# Substitutions in an 87-Residue Minibinder Against a Pyridoxamine 5'-Phosphate Oxidase Family Protein

Target residue E133 sits in a crowd of acids. With E128, E129 and E132 it gives one helix of the target a strongly negative face. Close by are greasy residues (V116, L119, A120, V141), an aromatic pair (Y123, Y124) and the strand residue H57. The target is a pyridoxamine 5'-phosphate oxidase family protein, and the binder is a small helical protein. No binding was measured for this document: every structure and every effect described is a prediction.

Target sequence: MFRPLRRKKRAITDEEARELLATCKRGVFAVNGDDGYPYAIPVNYFFDTEHDKIYFHGAKAGHKVDALKRDDKVCFTVYGNEWYQDGDWAPYVMSTVVFGRCRLANDTPAFIEDKVRQLALKYYPSAEEVEEEIAKDIKGVQLYEITIEHLCGKQIQEK

Starting binder, the first parent sequence: SSRFDRLVREFGRKAKRVYRRYGEDQAAYQAEYQVLVDAFMAKHGLSKEEMRAVRREARERAARAFAKANGLSPSLSSLQAMFSPPV

The two are predicted to dock like this:
């Protein structure tokens, strides 16, 4: 059961929270790490709005993989849309927190390639370079997929 | 060749500047990258194939530099480097 926001009037709509998830450049991916310590890292990611999934690339083995084998529950966080109201010294900042489950994607090569293409287009300077890198290196990519179980967003100003 | 190496270094420097300036706006980044590519080809009289080779090598060098700076495999591909955010 997911905890509701302490201050509901700071909540943004689910649509606004998903829009932030769709437009942010980078996010923080958190797993249940070794020895009871949370393990959180920044990642380049892609939010597939059509299928409501978050994708990123990572290693085929290591700390994240071991943690996910123990417990696939994850947290994913983005923040942004910083702006100032006239006369204010502190900005408004928006954030979205996702709770969900992460798997290593073992889908068809066509599926993996499609998601990697969309992820790469978010960061690469051209579609031509995306296709060149896919043709060269797709077999070395491990795609991670987050299924959203709960999503909440808020906008705050720290005065 | 010595000419190719100089082209790759010049393009890499300019591409890095485009990324620094526009990289937080992906549409602007892609548009300005294309402007850079077209201008670079015209300046140096490059064919499309020559330009593709310069772009590819610049991208590979950036991936190797990233891997070295972050203690990652020297064989890290550009695709793998793109998805490993800076720490």

## Q to K at position 26, R to K at 55 and Q to L at 80

This round's triple substitution is predicted to diminish binding greatly, so the parent sequence stayed. In the parent, Q26 on helix 2 hydrogen-bonded through its side chain to the backbone of target L121, K122 and Y124. R55 on helix 3 paired with target E128 and E129, and Q80 on helix 4 reached target H57 and the backbone of G140. For the variant, the model could not settle on a binding arrangement. K26 would put a positive charge beside target K122, a likely handicap, but the three changes cannot be separated.

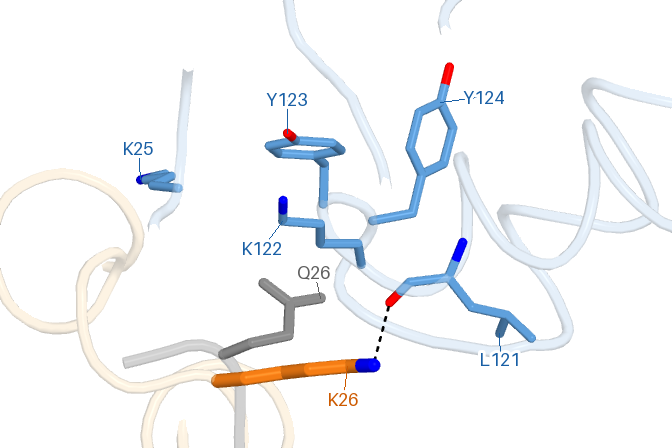
Q to K at position 26 near target K25, L121, K122, Y123 and Y124, with the old side chain in gray, the new one in orange and the target in blue. These views use one predicted model apiece and draw its polar contacts as dashes; a bond that most other predictions lack is treated as absent in the text.

## E to Q at position 60 and L to R at 79

By the model, this pair is about as likely to bind as the parent sequence, which was kept. E60 on helix 3 had a salt bridge with target K136 but lay near the like-charged E133; Q60 only grazed K136. L79 on helix 4 had packed against target V116, Y124, E133, D137 and V141, whereas R79 made slight contact with H57 and A59. The binder's R59 also lost its pairings with target E129 and E132. These losses would suggest a weaker design, and the contacts do not explain why the prediction held level.

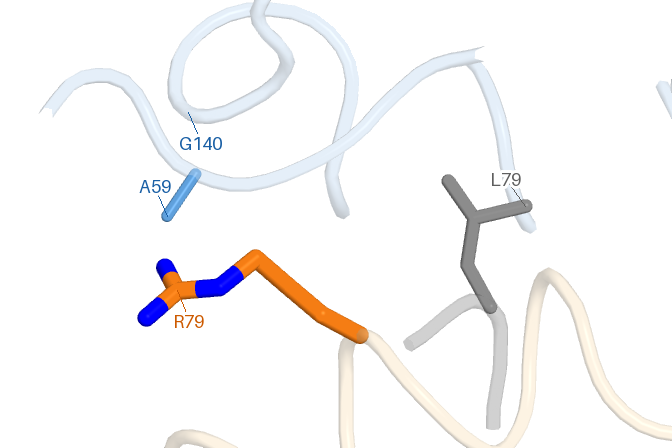
L to R at position 79 near target A59 and G140, with the old binder laid onto the new pose.

## R to H at position 59 and Q to S at 80

Together these substitutions are predicted to diminish binding, and the parent sequence was unchanged. R59, on helix 3, had salt bridges to target E129, E132 and E133. H59 kept a hydrogen bond to E133 and packed on Y124. S80 barely reached H57 and lost the bond to the G140 backbone. Histidine is shorter than arginine and often uncharged, which probably suits this acidic patch less well, though S80 may share the blame.

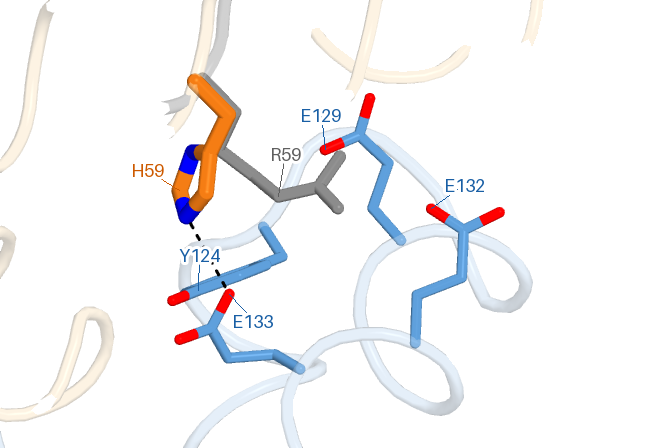
R to H at position 59 near target Y124, E129, E132 and E133.

## R to Y at position 52, S to D at 77 and S to D at 78

The model makes this triple far less likely to bind, so it was not carried forward. R52 on helix 3 had paired with target E128 and E132; Y52 only packed on E132. S77, in the loop before helix 4, had bonded to D137, but D77 made only glancing contacts elsewhere. D78, at the start of helix 4, formed a salt bridge with target K64 as the whole pose shifted. Adding acids and removing an arginine beside an acidic helix probably favors repulsion.

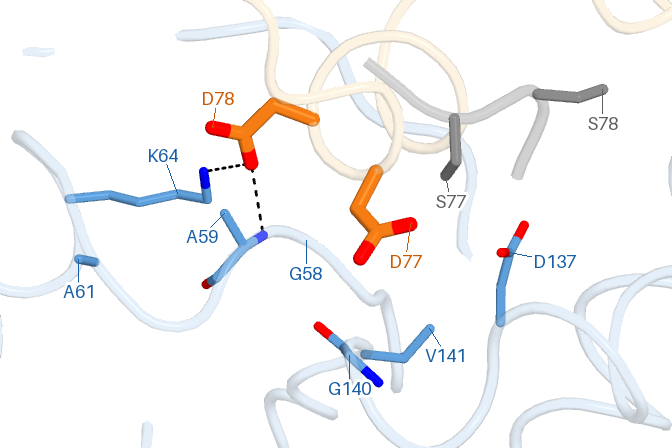
S to D at positions 77 and 78 near target G58, A59, A61, K64, D137, G140 and V141, with the old binder laid onto the new pose.

## E to R at position 24 and Q to E at 26

Binding is predicted to drop sharply with this pair, and the parent sequence stood. E24, in the loop before helix 2, had a salt bridge with target R26, and Q26 held the backbone of L121, K122 and Y124. No dependable pose emerged for the variant. R24 would set positive charge against positive charge, a plausible cause, but E26 changed at the same time.

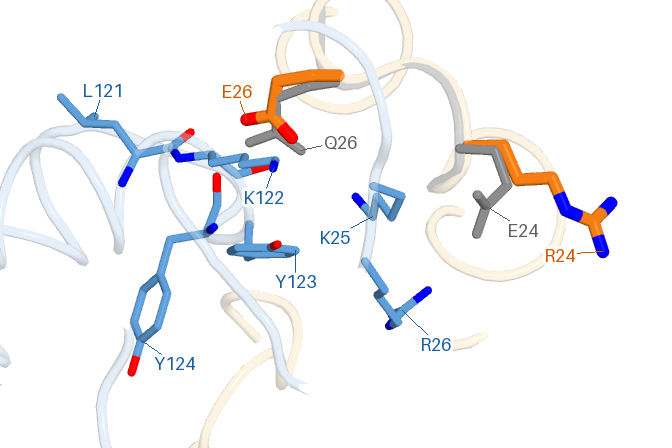
E to R at position 24 and Q to E at 26 near target K25, R26, L121, K122, Y123 and Y124, with the variant laid onto the earlier pose.

## Y to R at position 29, R to P at 59 and S to R at 77

This combination is much less likely to bind, by the model, and the parent sequence remained. Y29 on helix 2 had packed on target P125, R59 had paired with the acids, and S77 had bonded to D137. The variant was placed on a different part of the target: R29 met Y92 and Q155, P59 lay against N81, E82 and W83, and R77 held nothing steadily. Proline cannot carry the charge that R59 offered and tends to disturb a helix, which may have contributed.

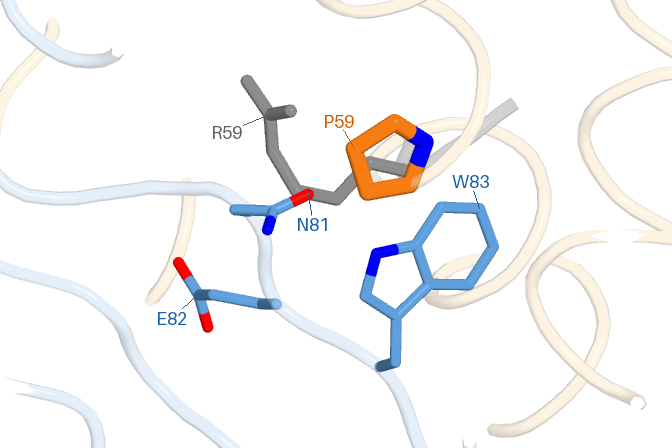
R to P at position 59 near target N81, E82 and W83, with the old binder laid onto the new pose.

## G to Q at position 23, Q to M at 30 and R to K at 59

Here too the predicted loss of binding is large, and the parent sequence was retained. G23, in the loop, had made a backbone hydrogen bond to target K25. Q30 on helix 2 had bonded through its side chain to the backbone of L121 and Y124 while packing on P125. The variant's interface was left unresolved. M30 cannot replace those polar bonds, while K59 keeps the positive charge, so charge alone does not account for the result.

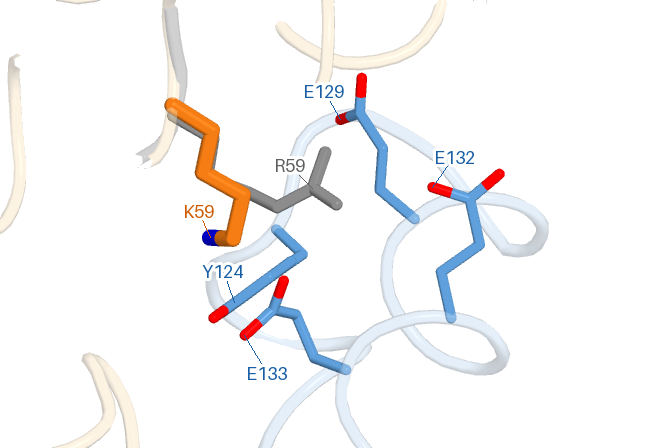
R to K at position 59 near target Y124, E129, E132 and E133, with the variant laid onto the earlier pose.

## Q to R at position 26 and R to I at 59

This pair is predicted to diminish binding severely; the parent sequence was untouched. Q26 had bonded to target backbone near K122, and R59 had paired with E129, E132 and E133. The model found no reliable placement. I59 offers no charge to the acids and R26 adds one near a lysine, so both changes look unfavorable, but their shares are unknown.

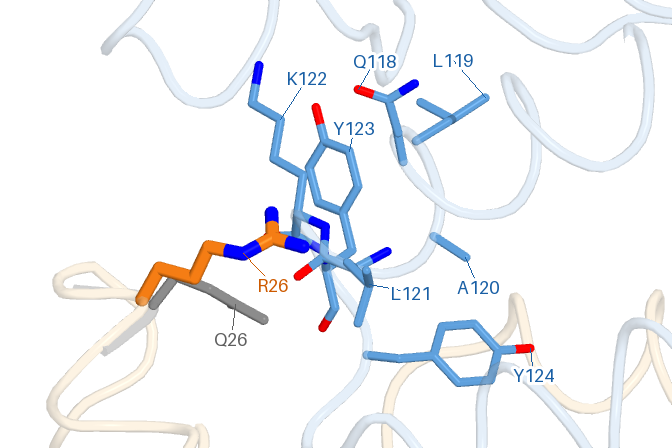
Q to R at position 26 near target Q118, L119, A120, L121, K122, Y123 and Y124, with the variant laid onto the earlier pose.

## S to T at position 77, S to Y at 84 and P to I at 85

These three substitutions together are predicted to boost binding, and the variant became the new parent sequence. T77 lost the hydrogen bond to target D137 but still packed on it. Y84, near the end of helix 4, went from no steady contact to a faint one with N44. In the tail, P85 had touched only P42; I85 packed on R26, P42, V43 and N44. The broader greasy contact from I85 is a likely help, though no variant tested it alone.

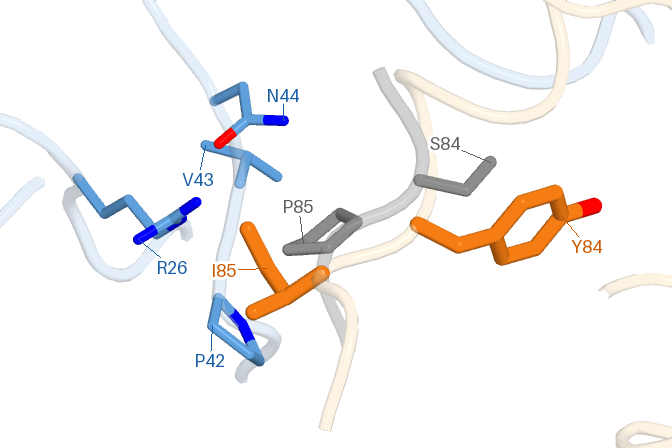
S to Y at position 84 and P to I at 85 near target R26, P42, V43 and N44.

## Y to D at position 19 and Y to R at 33

By the model, this variant is far less likely to bind, and the parent sequence held. Y19 on helix 1 had hydrogen-bonded to target R26. Y33 on helix 2 had packed on P125, S126 and E129 and bonded to E129. On charge alone, D19 near R26 and R33 near E129 both look reasonable, yet no trustworthy pose formed. The lost aromatic packing at 33 may matter more than the charge gained.

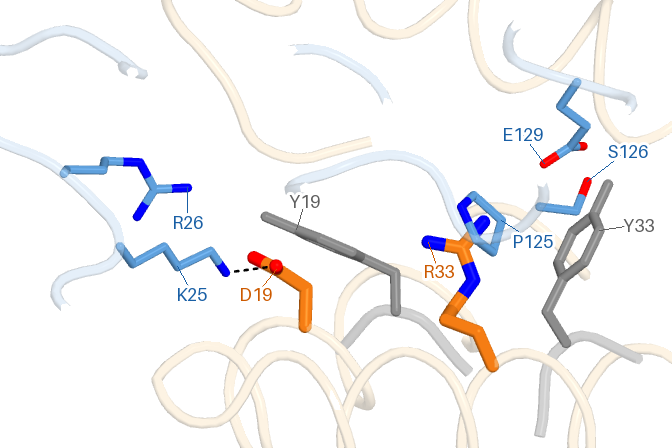
Y to D at position 19 and Y to R at 33 near target K25, R26, P125, S126 and E129.

## S to A at position 78 and I to E at 85

The pair is predicted to diminish binding, leaving the parent sequence in place. A78 kept its backbone hydrogen bond to target Y124 but lost the one made by the serine side chain. E85 gave up the packing on R26, P42, V43 and N44 for a salt bridge with K64. That trade of greasy contact for a charged pair probably did not pay, although A78 could also have contributed.

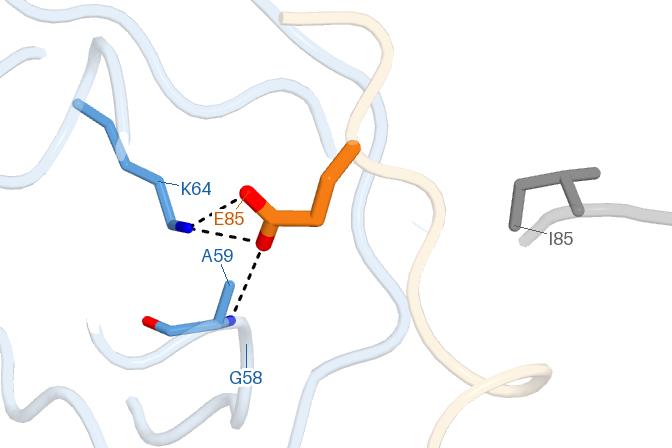
I to E at position 85 near target G58, A59 and K64, with the old binder laid onto the new pose.

## V to A at position 8 and S to P at 78

This round's pair is predicted to boost binding, and it became the new parent sequence. Position 8, on helix 1, had no steady target contact before or after. P78 lost both bonds to target Y124 and packed on E133 instead. Nearby, the binder's R59 gained packing on Y124, and L79 reached I134 and D137, while several hydrogen bonds disappeared. Proline's rigidity may suit the start of helix 4, but the contacts do not settle the matter.

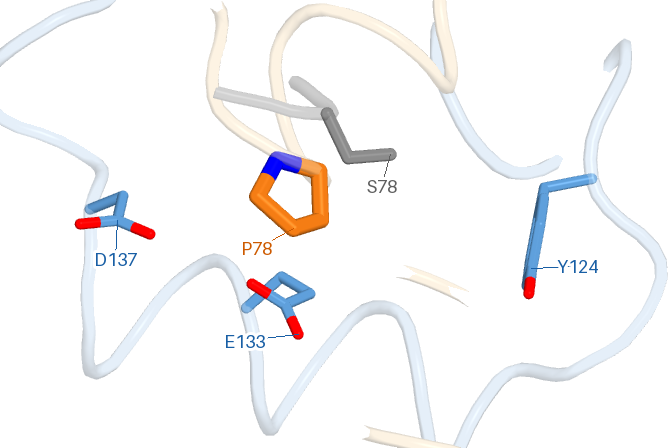
S to P at position 78 near target Y124, E133 and D137.

## R to A at position 59 and M to L at 82

A large loss of binding is predicted for this pair, so the parent sequence was kept. R59 had paired with target E129, E132 and E133; A59 touched nothing steadily. M82 on helix 4 had packed on Y124, E129, V130 and E133, while L82 turned to H57, A120 and Y124. Losing the positive charge beside three acids is the likelier cause, but L82 was not tested apart from it.

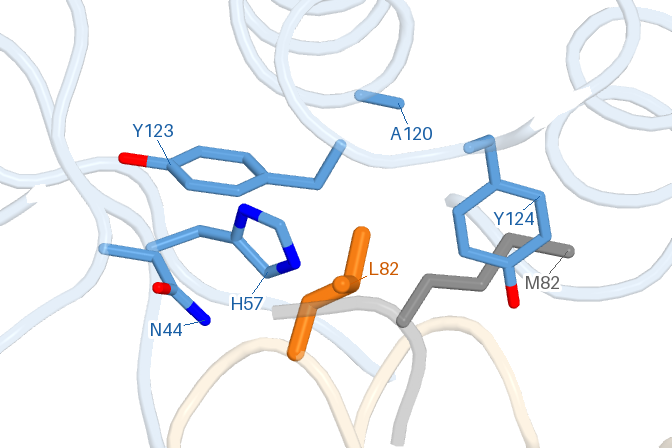
M to L at position 82 near target N44, H57, A120, Y123 and Y124, with the old binder laid onto the new pose.

## L to A at position 79 and I to Y at 85

The model rates this variant far less likely to bind, and it was dropped. L79 had packed on target V116, E133, I134, D137, I138 and V141; A79 only brushed H57 and Y124, and the pose shifted. I85, by now only lightly touching N44 and Y123, became a tyrosine with no steady contact. Alanine's small side chain probably leaves the greasy pocket underfilled.

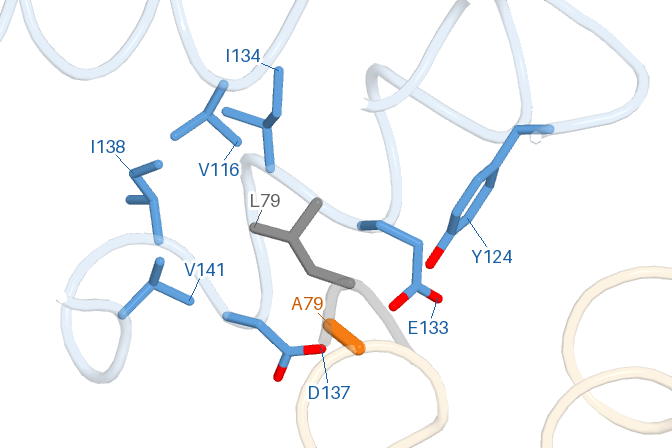
L to A at position 79 near target V116, Y124, E133, I134, D137, I138 and V141.

## E to Q at position 24, Q to M at 30 and R to K at 59

Binding is predicted to diminish with this triple, and the parent sequence survived. E24 had paired with target K25, which Q24 merely grazed. M30 still packed on P125, as Q30 had. K59 kept salt bridges with E129 and E133 but not E132. Fewer charge pairings are a reasonable explanation, shared between positions 24 and 59.

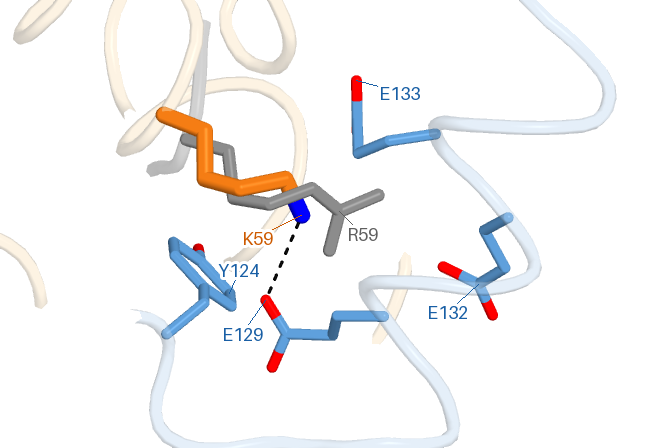
R to K at position 59 near target Y124, E129, E132 and E133.

## R to E at position 9 and Q to E at 80

This pair is predicted to leave binding about where it was, so the parent sequence did not change. Position 9, on helix 1, touched nothing steadily in either form. Q80 had bonded to the backbone of target G140; E80 packed on H57 instead. One contact may have offset the other.

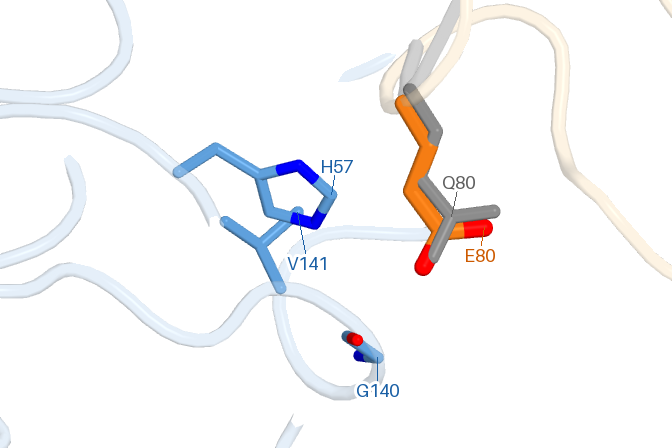
Q to E at position 80 near target H57, G140 and V141.

## E to D at position 24, L to E at 79 and F to N at 83

Predicted binding falls steeply with these changes, and the parent sequence stayed. D24 lost the salt bridge to target K25. E79 swapped the greasy contacts of L79 for G58 and A59. F83, on helix 4, had packed on H57, V116, L119, A120 and V141; N83 kept only its backbone hydrogen bond to N44. The pose shifted, probably because polar side chains replaced two greasy ones at a largely nonpolar surface.

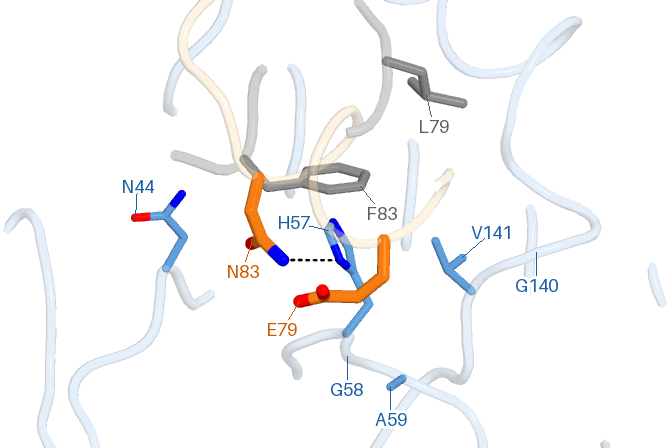
L to E at position 79 and F to N at 83 near target N44, H57, G58, A59, G140 and V141, with the old binder laid onto the new pose.

## Q to W at position 30, Y to V at 33 and R to K at 56

This triple is predicted to diminish binding by a wide margin, and the parent sequence was not replaced. Q30 had packed on target P125, Y33 had packed there and bonded to E129, and R56 on helix 3 had paired with E132. The variant gave no pose worth trusting. V33 cannot make tyrosine's hydrogen bond, and W30 is much bulkier than glutamine; either could have contributed.

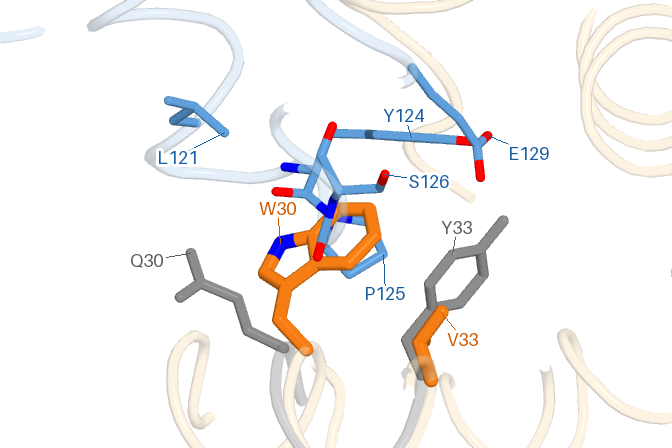
Q to W at position 30 and Y to V at 33 near target L121, Y124, P125, S126 and E129, with the variant laid onto the earlier pose.

## The final design

The best design carries A8, T77, P78, Y84 and I85, and is predicted to bind far better than the starting binder.

Final binder: SSRFDRLAREFGRKAKRVYRRYGEDQAAYQAEYQVLVDAFMAKHGLSKEEMRAVRREARERAARAFAKANGLSPSLTPLQAMFYIPV

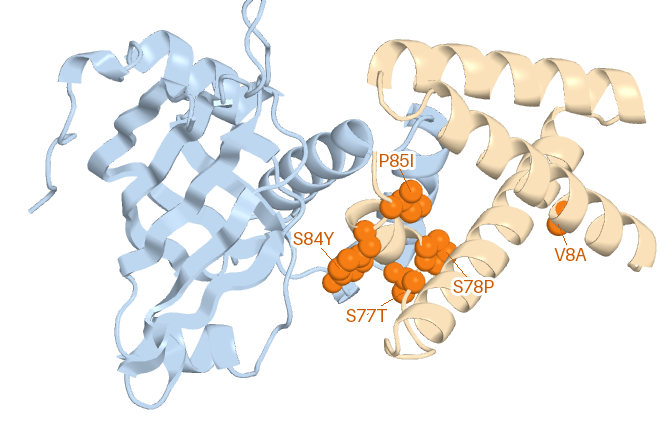
The whole final complex, with the target in pale blue, the binder in pale orange and the side chains that differ from the start as orange spheres.

## What this target wants from a binder

The predictions favor arginines on helix 3 facing the target's acids E128, E129, E132 and E133. Position 59 has the most evidence: H, P, K, I and A all appeared in variants predicted to be worse, though always with other changes. Lysine kept some of the pairings, but not all.

On helix 2, the predictions favor a neutral glutamine at 26, where K, R and E each appeared in poor combinations, and a tyrosine at 33 against P125 and E129.

Helix 4 should present greasy side chains to V116, L119, A120 and V141, chiefly L79 and F83. The case for L79 is qualified, since arginine there was predicted to be neutral in the starting design. Position 80 tolerated glutamate in one pairing, while serine and leucine appeared in worse ones.

Around the start of helix 4, threonine at 77 and proline at 78 arrived with predicted gains, while aspartate at both positions came with a large loss. At 85, isoleucine came with a gain, and glutamate and tyrosine with losses. Because every round changed several positions, these are preferences to test singly. The safest reading is to avoid adding acids near the acidic helix, positive charge near K122, or polar groups against the greasy surface.